Biochemist: The target is a bacterial histidine kinase.

Target sequence: MRITDVINHKGSAVVTARPDDDVAHLVGLLTDNNIGAVVVAGAHGDVAGIVGERDVVRALARFGAEVLGMPISAIMTPEVHTCGMDDDLADIAATMTELRIRHIPVLVDGHLAAIVSIGDLVKNRIDQLQSEQEHLVNYLHG

Starting minibinder sequence: GLEERVRIFNEVSRIISDVYRLVVQIGDPDSLGYVDTIAPKAEQIIRLSAAAKTAPPGERARKVAQVRALLREIRRTFRQFQRFVAEVKRRNHQ

In silico complex, binder last:
Amino acid sequence: MRITDVINHKGSAVVTARPDDDVAHLVGLLTDNNIGAVVVAGAHGDVAGIVGERDVVRALARFGAEVLGMPISAIMTPEVHTCGMDDDLADIAATMTELRIRHIPVLVDGHLAAIVSIGDLVKNRIDQLQSEQEHLVNYLHG
Amino acid sequence: GLEERVRIFNEVSRIISDVYRLVVQIGDPDSLGYVDTIAPKAEQIIRLSAAAKTAPPGERARKVAQVRALLREIRRTFRQFQRFVAEVKRRNHQ
Repeated sequence: MRITDVINHKGSAVVTARPDDDVAHLVGLLTDNNIGAVVVAGAHGDVAGIVGERDVVRALARFGAEVLGMPISAIMTPEVHTCGMDDDLADIAATMTELRIRHIPVLVDGHLAAIVSIGDLVKNRIDQLQSEQEHLVNYLHG
Repeated sequence: GLEERVRIFNEVSRIISDVYRLVVQIGDPDSLGYVDTIAPKAEQIIRLSAAAKTAPPGERARKVAQVRALLREIRRTFRQFQRFVAEVKRRNHQ
């Protein structure tokens, strides 16, 4: 299976923010979209970083409430491992485990196309298994 | 028989649903290792159960025994995963 299979199942919508948006805006994006991380997009559609709930919590512990007015660039992870649509799903899952990555942006021709989370990988696998079990239960009753 | 195989499928389905729920809850990449251990065994249970439907009685008995062994392995791994989840939650609260 490939990354494109996961994206076809979950969708390709990506929530983004700019590096100069404030952390309060980020918190709004995370809660309004019920997501754990947001891709930080540069002026040219490139990936400038990734930032999520864990980054906000860590920054709150360090800076207190003033973090809400700080730019997203101050708390984001600027070194972002990315993948492509044709990458092997098992290889990407192994990379995410080894590097402890919770979210990985998907690039097409250098541009952000989608994002994949640990939950997305597991849901894709689980839904496949549940479909196979359903077909077998029908076969055993037939 | 058939009733046992359906009960096994229902148990495996419940375990898989619980694994997914917990993976989403904690979001820890080390969860993927537990999924990679459980999922292939669940697939093998599916294949063996289908093959057992049409197998001769002696061969069917062996396949059912293999299914039961795989279920025990899945149960063991799920218990290990639950302990891992509890450990992650404790670390996040400290």

Structural biologist: The structures and every shift in binding are computed predictions, and none is confirmed by measurement.

Biochemist: What does the binder mutation G27M do to the starting design?

Structural biologist: It gives a predicted loss. Binder Gly27 sits in the loop between the first two helices, where it makes a backbone hydrogen bond to target Arg102. With methionine there, the binder cannot be placed reliably on the target. Glycine may allow a turn or a close approach that a side chain hinders. The starting design remains the running best.

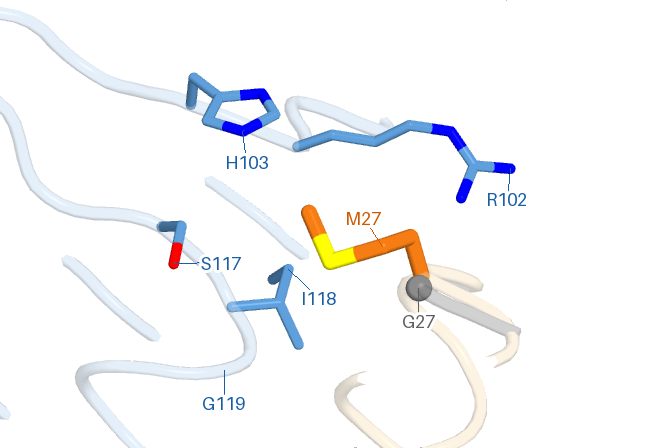
G27M laid onto the earlier design's pose near target Arg102, His103 and Ile118, with the old residue gray, the new one orange and the target's residues blue. In every panel, a dashed line is a polar contact in that particular model; some don't hold up in repeat predictions, and the text doesn't count them.

Biochemist: How about A50I, in the second helix?

Structural biologist: Predicted binding is about unchanged. Binder Ala50 only grazes target Leu136 and Tyr139, whereas isoleucine rests against Leu136. That extra hydrophobic contact brings no clear advantage, so alanine stays.

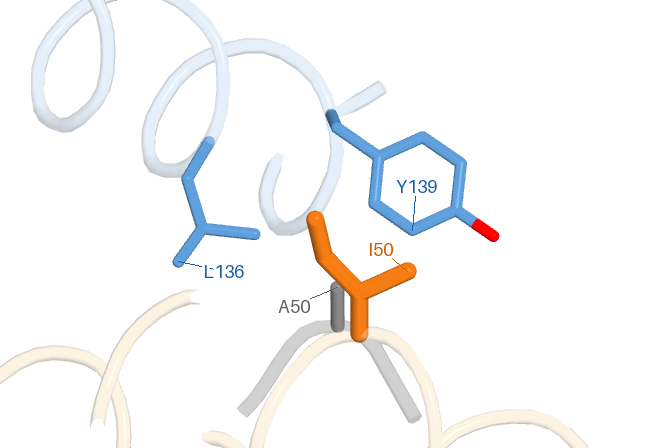
A50I beside target Leu136 and Tyr139.

Biochemist: And V35E, in the same helix?

Structural biologist: This mutant is a poorer predicted binder. Binder Val35 lies against target Val122, a pairing of small hydrophobic side chains. The glutamate version has no dependable placement, so its contacts are unknown, but burying a charge against valine would probably be costly. Val35 is kept.

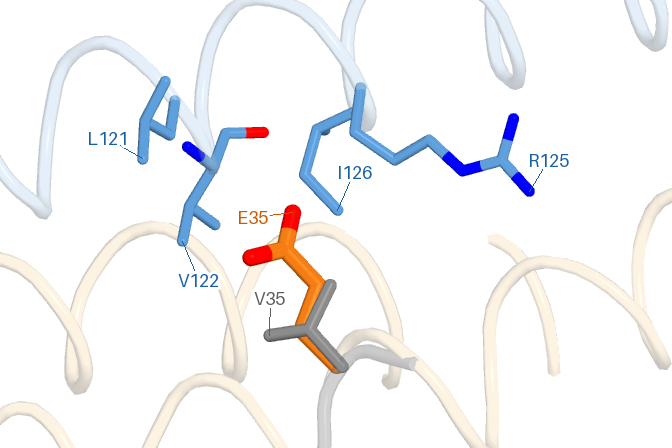
V35E overlaid on the earlier design's pose, with target Leu121, Val122, Arg125 and Ile126.

Biochemist: What happens with F9I, in the first helix?

Structural biologist: It comes out far ahead in the prediction and becomes the running best. Binder Phe9 contacts target Leu136, Val137 and Leu140. Isoleucine keeps Leu136 and Val137 and exchanges Leu140 for Gln133. Both side chains are hydrophobic, so the likely difference is shape: a compact, branched group may sit against this target helix more comfortably than a broad ring.

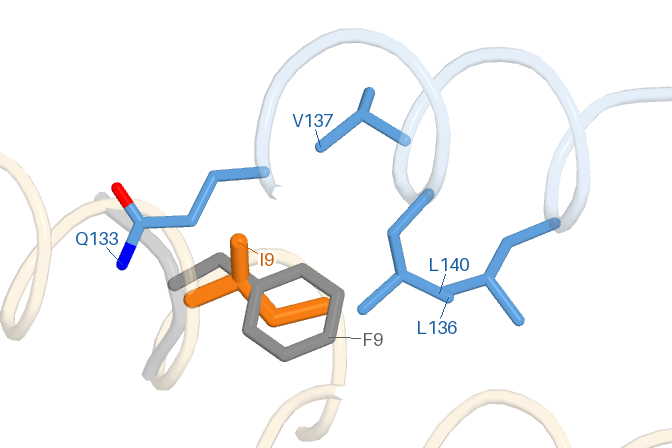
F9I with target Gln133, Leu136, Val137 and Leu140.

Biochemist: With Ile9 in place, how does G27M fare?

Structural biologist: The predicted loss is large. Binder Gly27 still has its backbone hydrogen bond to target Arg102, and methionine again leaves the binding arrangement uncertain. The change at position 9 apparently does nothing to make the loop more tolerant, and glycine stays.

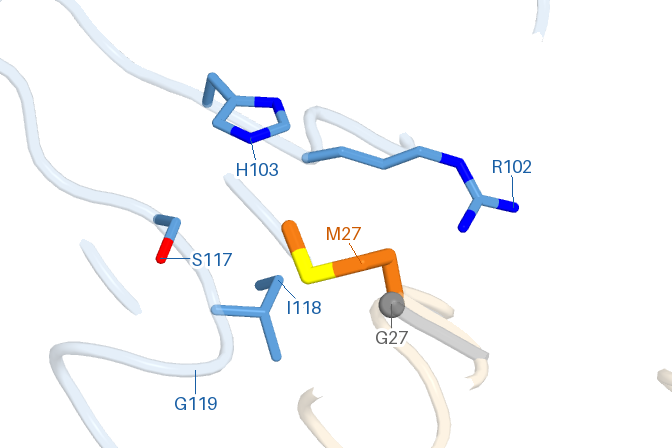
G27M superimposed on the Ile9 design's pose, near target Arg102, His103 and Ile118.

Biochemist: What about I9Y?

Structural biologist: That mutant falls far behind in the prediction. Binder Tyr9 makes a backbone hydrogen bond with target Gln133 and touches Leu136 and Leu140, but gives up isoleucine's contact with Val137. Elsewhere, binder Val6 loses target His141, binder Ser17 loses its hydrogen bond to target Gln130, and binder Ala50 loses target Tyr139. Taken with phenylalanine, this suggests that an aromatic ring is too bulky here and can unsettle the surrounding interface. Ile9 is retained.

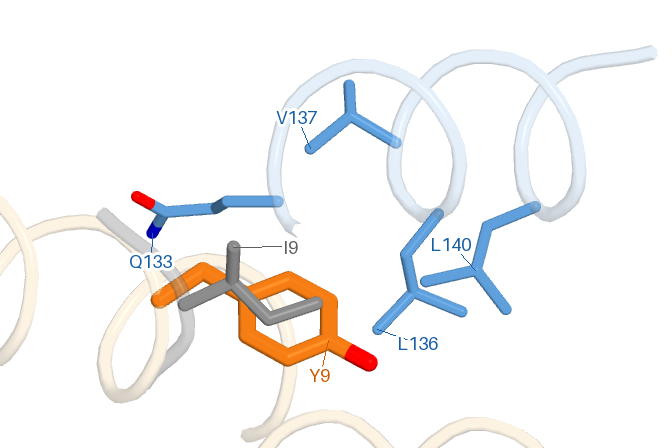
I9Y against target Gln133, Leu136, Val137 and Leu140.

Biochemist: Where does P29D land?

Structural biologist: It is a much poorer predicted binder. Binder Pro29 opens the second helix, making a backbone hydrogen bond with target Thr97 and nestling among Arg100, Arg102 and Ile118. Aspartate might seem suited to those arginines, yet the mutant has no trustworthy placement. Proline's rigid, nonpolar ring probably matters more than an added charge, and it stays.

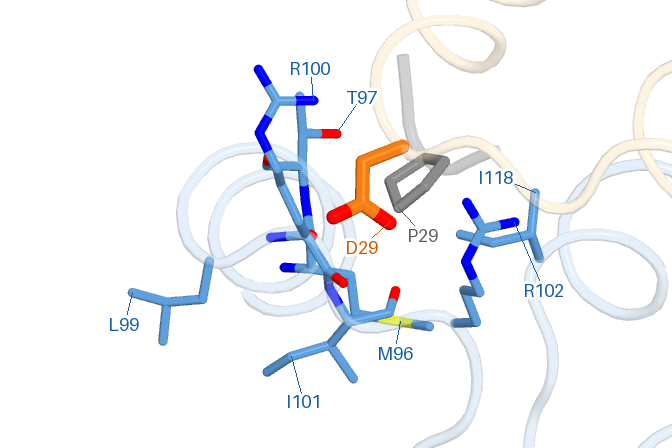
P29D laid onto the earlier design's pose, among target Thr97, Arg100, Arg102 and Ile118.

Biochemist: And next door, D30A?

Structural biologist: That brings a large predicted loss. Binder Asp30 forms a salt bridge with target Arg100, while alanine makes no lasting contact with the target. Removing the charge pair is the simplest explanation, though aspartate near the start of a helix can also stabilize the helix itself. The running best keeps Asp30.

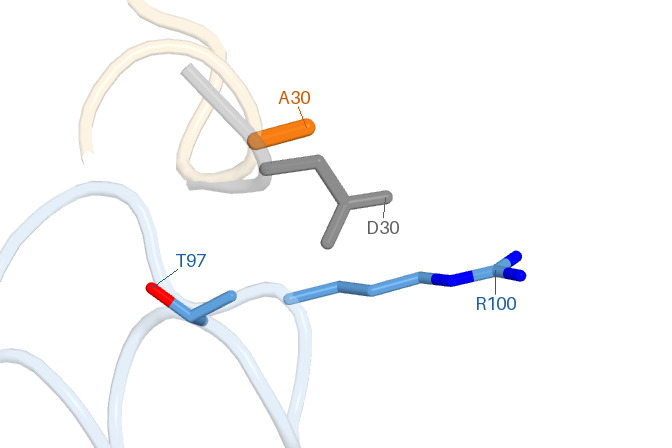
D30A near target Thr97 and Arg100.

Biochemist: What does L32V do?

Structural biologist: It comes out about level in the prediction. Binder Leu32, on the second helix, contacts target Ala93, Ile118 and Leu121, and the shorter valine meets Val122 instead. Meanwhile binder Tyr20 picks up target Gly119, binder Val23 loses target Val122, and binder Glu43 is no longer close to the like charge of target Glu132. These shifts may offset one another. Leu32 stays.

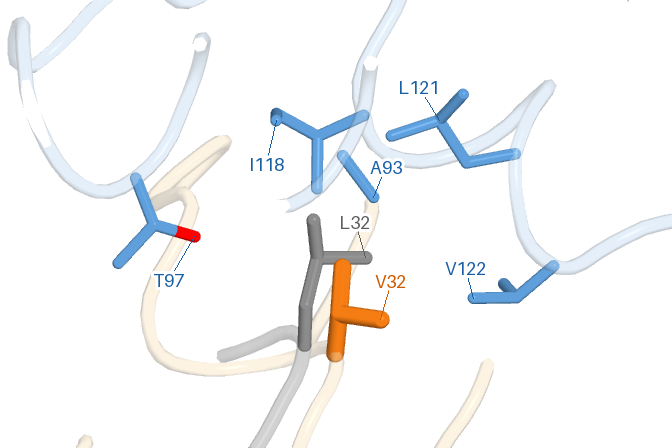
L32V with target Ala93, Ile118, Leu121 and Val122.

Biochemist: How does E43Q compare?

Structural biologist: There is no clear predicted change. Binder Glu43, midway along the second helix, forms a salt bridge with target Arg125 and touches Leu129, but also lies near the negative Glu132. Glutamine keeps Leu129 and hydrogen bonds to Glu132, at the price of the salt bridge. Losing an attraction and a repulsion together seems to be an even trade, so Glu43 remains.

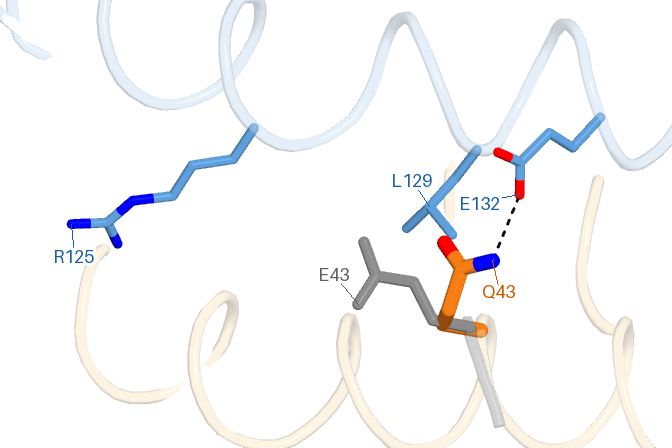
E43Q beside target Arg125, Leu129 and Glu132.

Biochemist: What about A50I, now on the Ile9 design?

Structural biologist: Here it comes out behind in the prediction and is dropped. In this design binder Ala50 rests against target Tyr139. Isoleucine contacts Leu136 instead, and binder Glu43 is no longer near target Glu132. The same mutation is neutral in the starting design, where alanine only brushes Tyr139, so it may cost more once there is a settled contact to disturb.

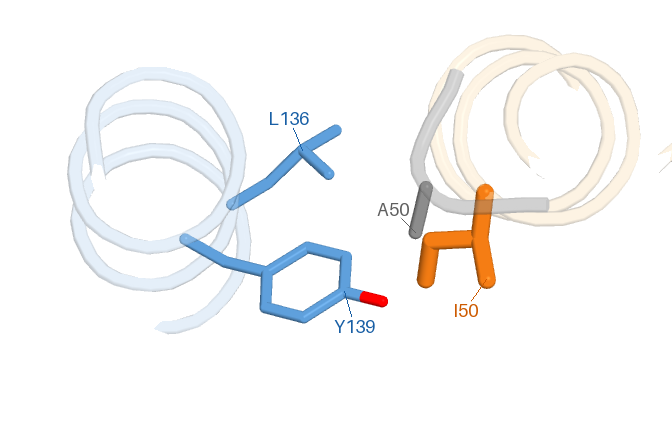
A50I in the Ile9 design, with target Leu136 and Tyr139.

Biochemist: What comes of I16L, in the first helix?

Structural biologist: It is a better predicted binder, making F9I/I16L the running best. Binder Ile16 touches target Ile126 and Gln130, whereas leucine touches Ile126 and Leu129. Binder Val19 also gains target Ile126, while binder Tyr20 leaves that residue and meets target Gly119. Leucine is the same size as isoleucine but branches farther from the backbone, which may suit this hydrophobic stretch better.

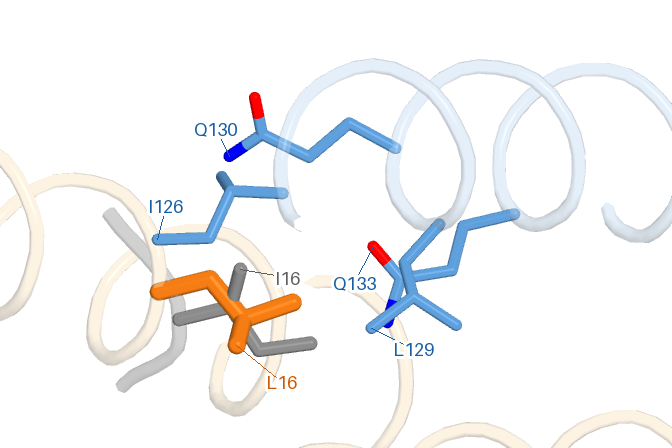
I16L among target Ile126, Leu129, Gln130 and Gln133.

Biochemist: And P29W?

Structural biologist: The prediction puts it far behind. In the running best, binder Pro29 is tucked against target Arg100, Arg102 and Ile118, and with tryptophan no reliable complex emerges. Since a small acid and a large aromatic both fare badly, the position seems to depend on proline's particular shape and backbone restraint. Pro29 is kept.

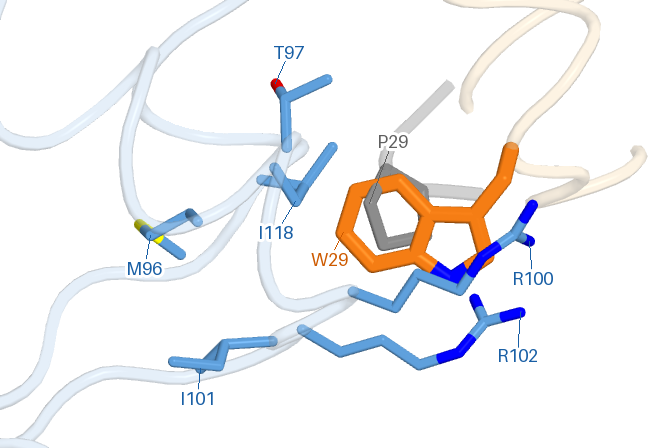
P29W overlaid on the earlier design's pose, near target Thr97, Arg100, Arg102 and Ile118.

Biochemist: What is the effect of V6M?

Structural biologist: Predicted binding holds about steady. Binder Val6, early in the first helix, only skims target Val137, Leu140 and His141, and the longer methionine makes fuller contact with them. Binder Glu43 gains target Leu129, but binder Ile9 loses target Val137. Methionine may partly be taking over surface that its neighbor already covers. It is not carried forward.

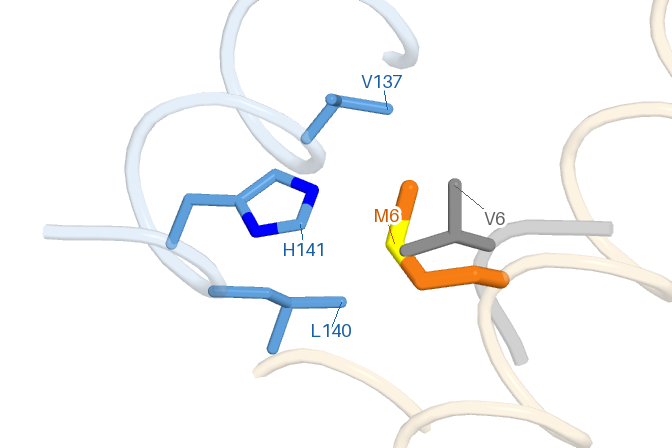
V6M with target Val137, Leu140 and His141.

Biochemist: How about S49Q?

Structural biologist: It roughly ties with the running best in the prediction. Binder Ser49, on the second helix, hardly reaches target Leu136 and Leu140. Glutamine extends far enough to lie against Leu136, and binder Glu43 again gains target Leu129. The contacts don't explain why this brings no benefit. Ser49 stays.

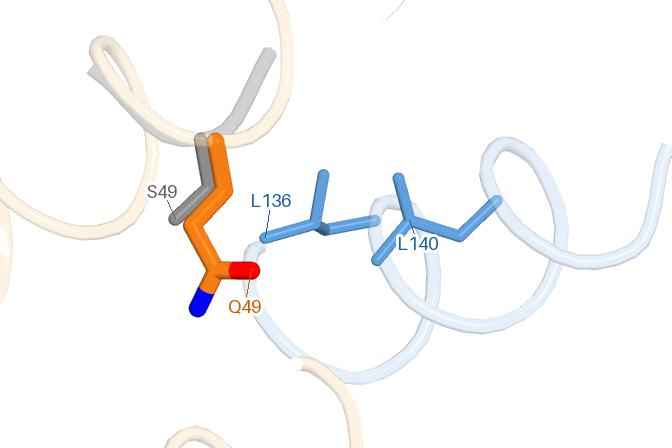
S49Q near target Leu136 and Leu140.

Biochemist: What does Y20R change?

Structural biologist: It yields neither a predicted gain nor a loss. Binder Tyr20, on the first helix, contacts target Gly119 and Lys123. Arginine keeps Lys123, touches Ile126 and forms a salt bridge with Asp127. Binder Leu16 also gains target Gln130, and binder Glu43 gains target Leu129. The salt bridge may only repay the cost of losing the ring and drawing charges out of water. Tyr20 remains.

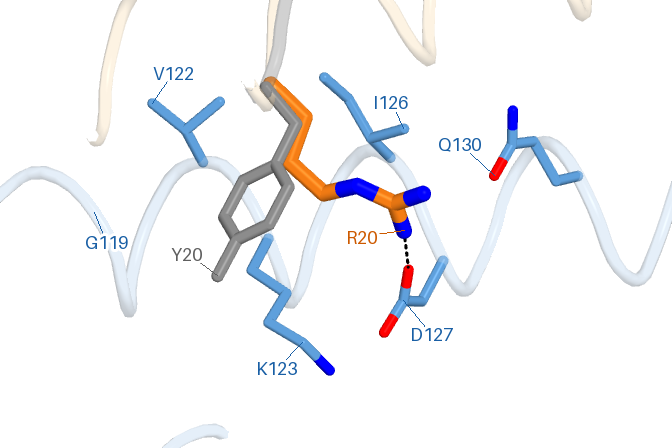
Y20R beside target Gly119, Lys123, Ile126 and Asp127.

Biochemist: And V23Y, a turn farther along?

Structural biologist: This is a far poorer predicted binder. Binder Val23 sits against target Ile118 and Val122, and the tyrosine mutant cannot be positioned with any certainty. A plausible reading is that this hydrophobic patch has room for valine but not for a long ring with a polar tip. Val23 is retained.

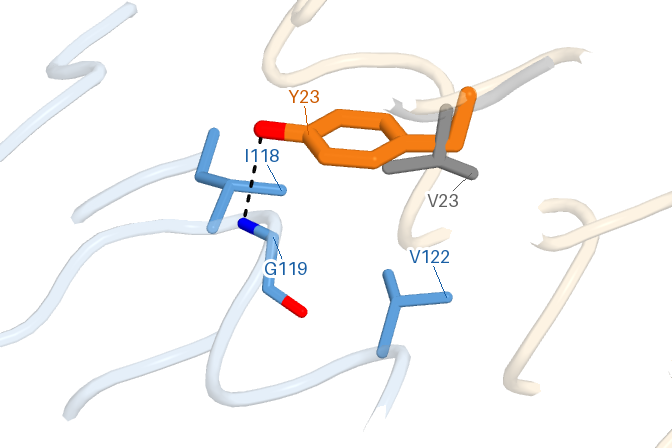
V23Y superimposed on the earlier design's pose, with target Ile118, Gly119 and Val122.

Biochemist: What happens with P40R, in the second helix?

Structural biologist: It gives a predicted gain and joins the running best. Binder Pro40 scarcely meets target Arg125, and arginine puts a like charge near it, which alone should be unfavorable. However, binder Asp36 gains a salt bridge to target Arg125, and binder Glu43 gains target Leu129 and is no longer close to Glu132, although binder Leu32 loses target Leu121. The benefit may be indirect: proline suits the start of a helix but disrupts its middle, so replacing it could position the neighbors better. This mutant doesn't show whether arginine itself is needed.

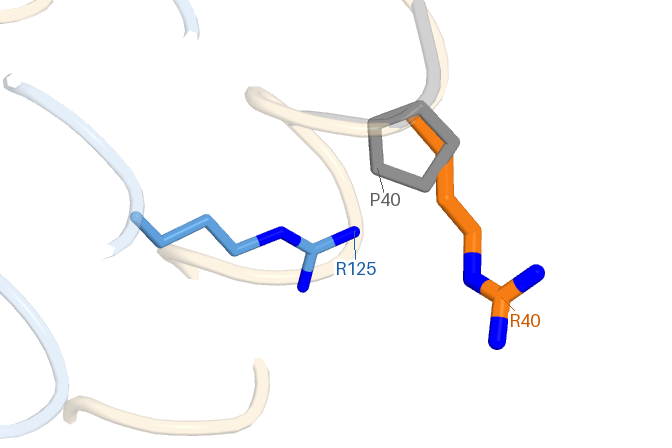
P40R next to target Arg125.

Biochemist: Which design is best overall?

Structural biologist: F9I/I16L/P40R, which comes out far ahead of the starting design in the prediction and has a confidently modelled interface.

Its sequence: GLEERVRIINEVSRILSDVYRLVVQIGDPDSLGYVDTIARKAEQIIRLSAAAKTAPPGERARKVAQVRALLREIRRTFRQFQRFVAEVKRRNHQ

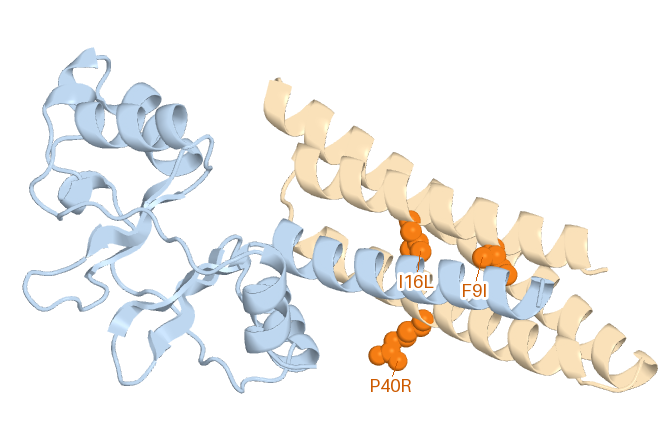
The whole final complex, with the target pale blue, the binder pale orange and the F9I/I16L/P40R side chains as orange spheres.

Biochemist: So what does this target want from a binder?

Structural biologist: The predictions favor aliphatic side chains of modest size along the target helix that runs from Ile118 to His141. That means isoleucine at binder position 9 against target Gln133, Leu136 and Val137, leucine at 16 against target Ile126 and Leu129, and valines at 23 and 35 against target Val122.

At the target loop bearing Arg100 and Arg102, they favor keeping the binder's turn intact, with Gly27 for its backbone hydrogen bond, Pro29 for its compact ring and Asp30 for its salt bridge. Farther along, they prefer arginine to proline at binder position 40, with the acidic Asp36 and Glu43 facing target Arg125, though glutamine does about as well at 43. Binder positions 6, 20, 32 and 49 tolerate the alternatives tried, and added contacts alone bring no predicted gain there.

The predictions argue against aromatic rings at binder positions 9 and 23, methionine at 27, replacing Pro29, removing the acid at 30, introducing one at 35, and enlarging Ala50 to isoleucine once it rests against target Tyr139.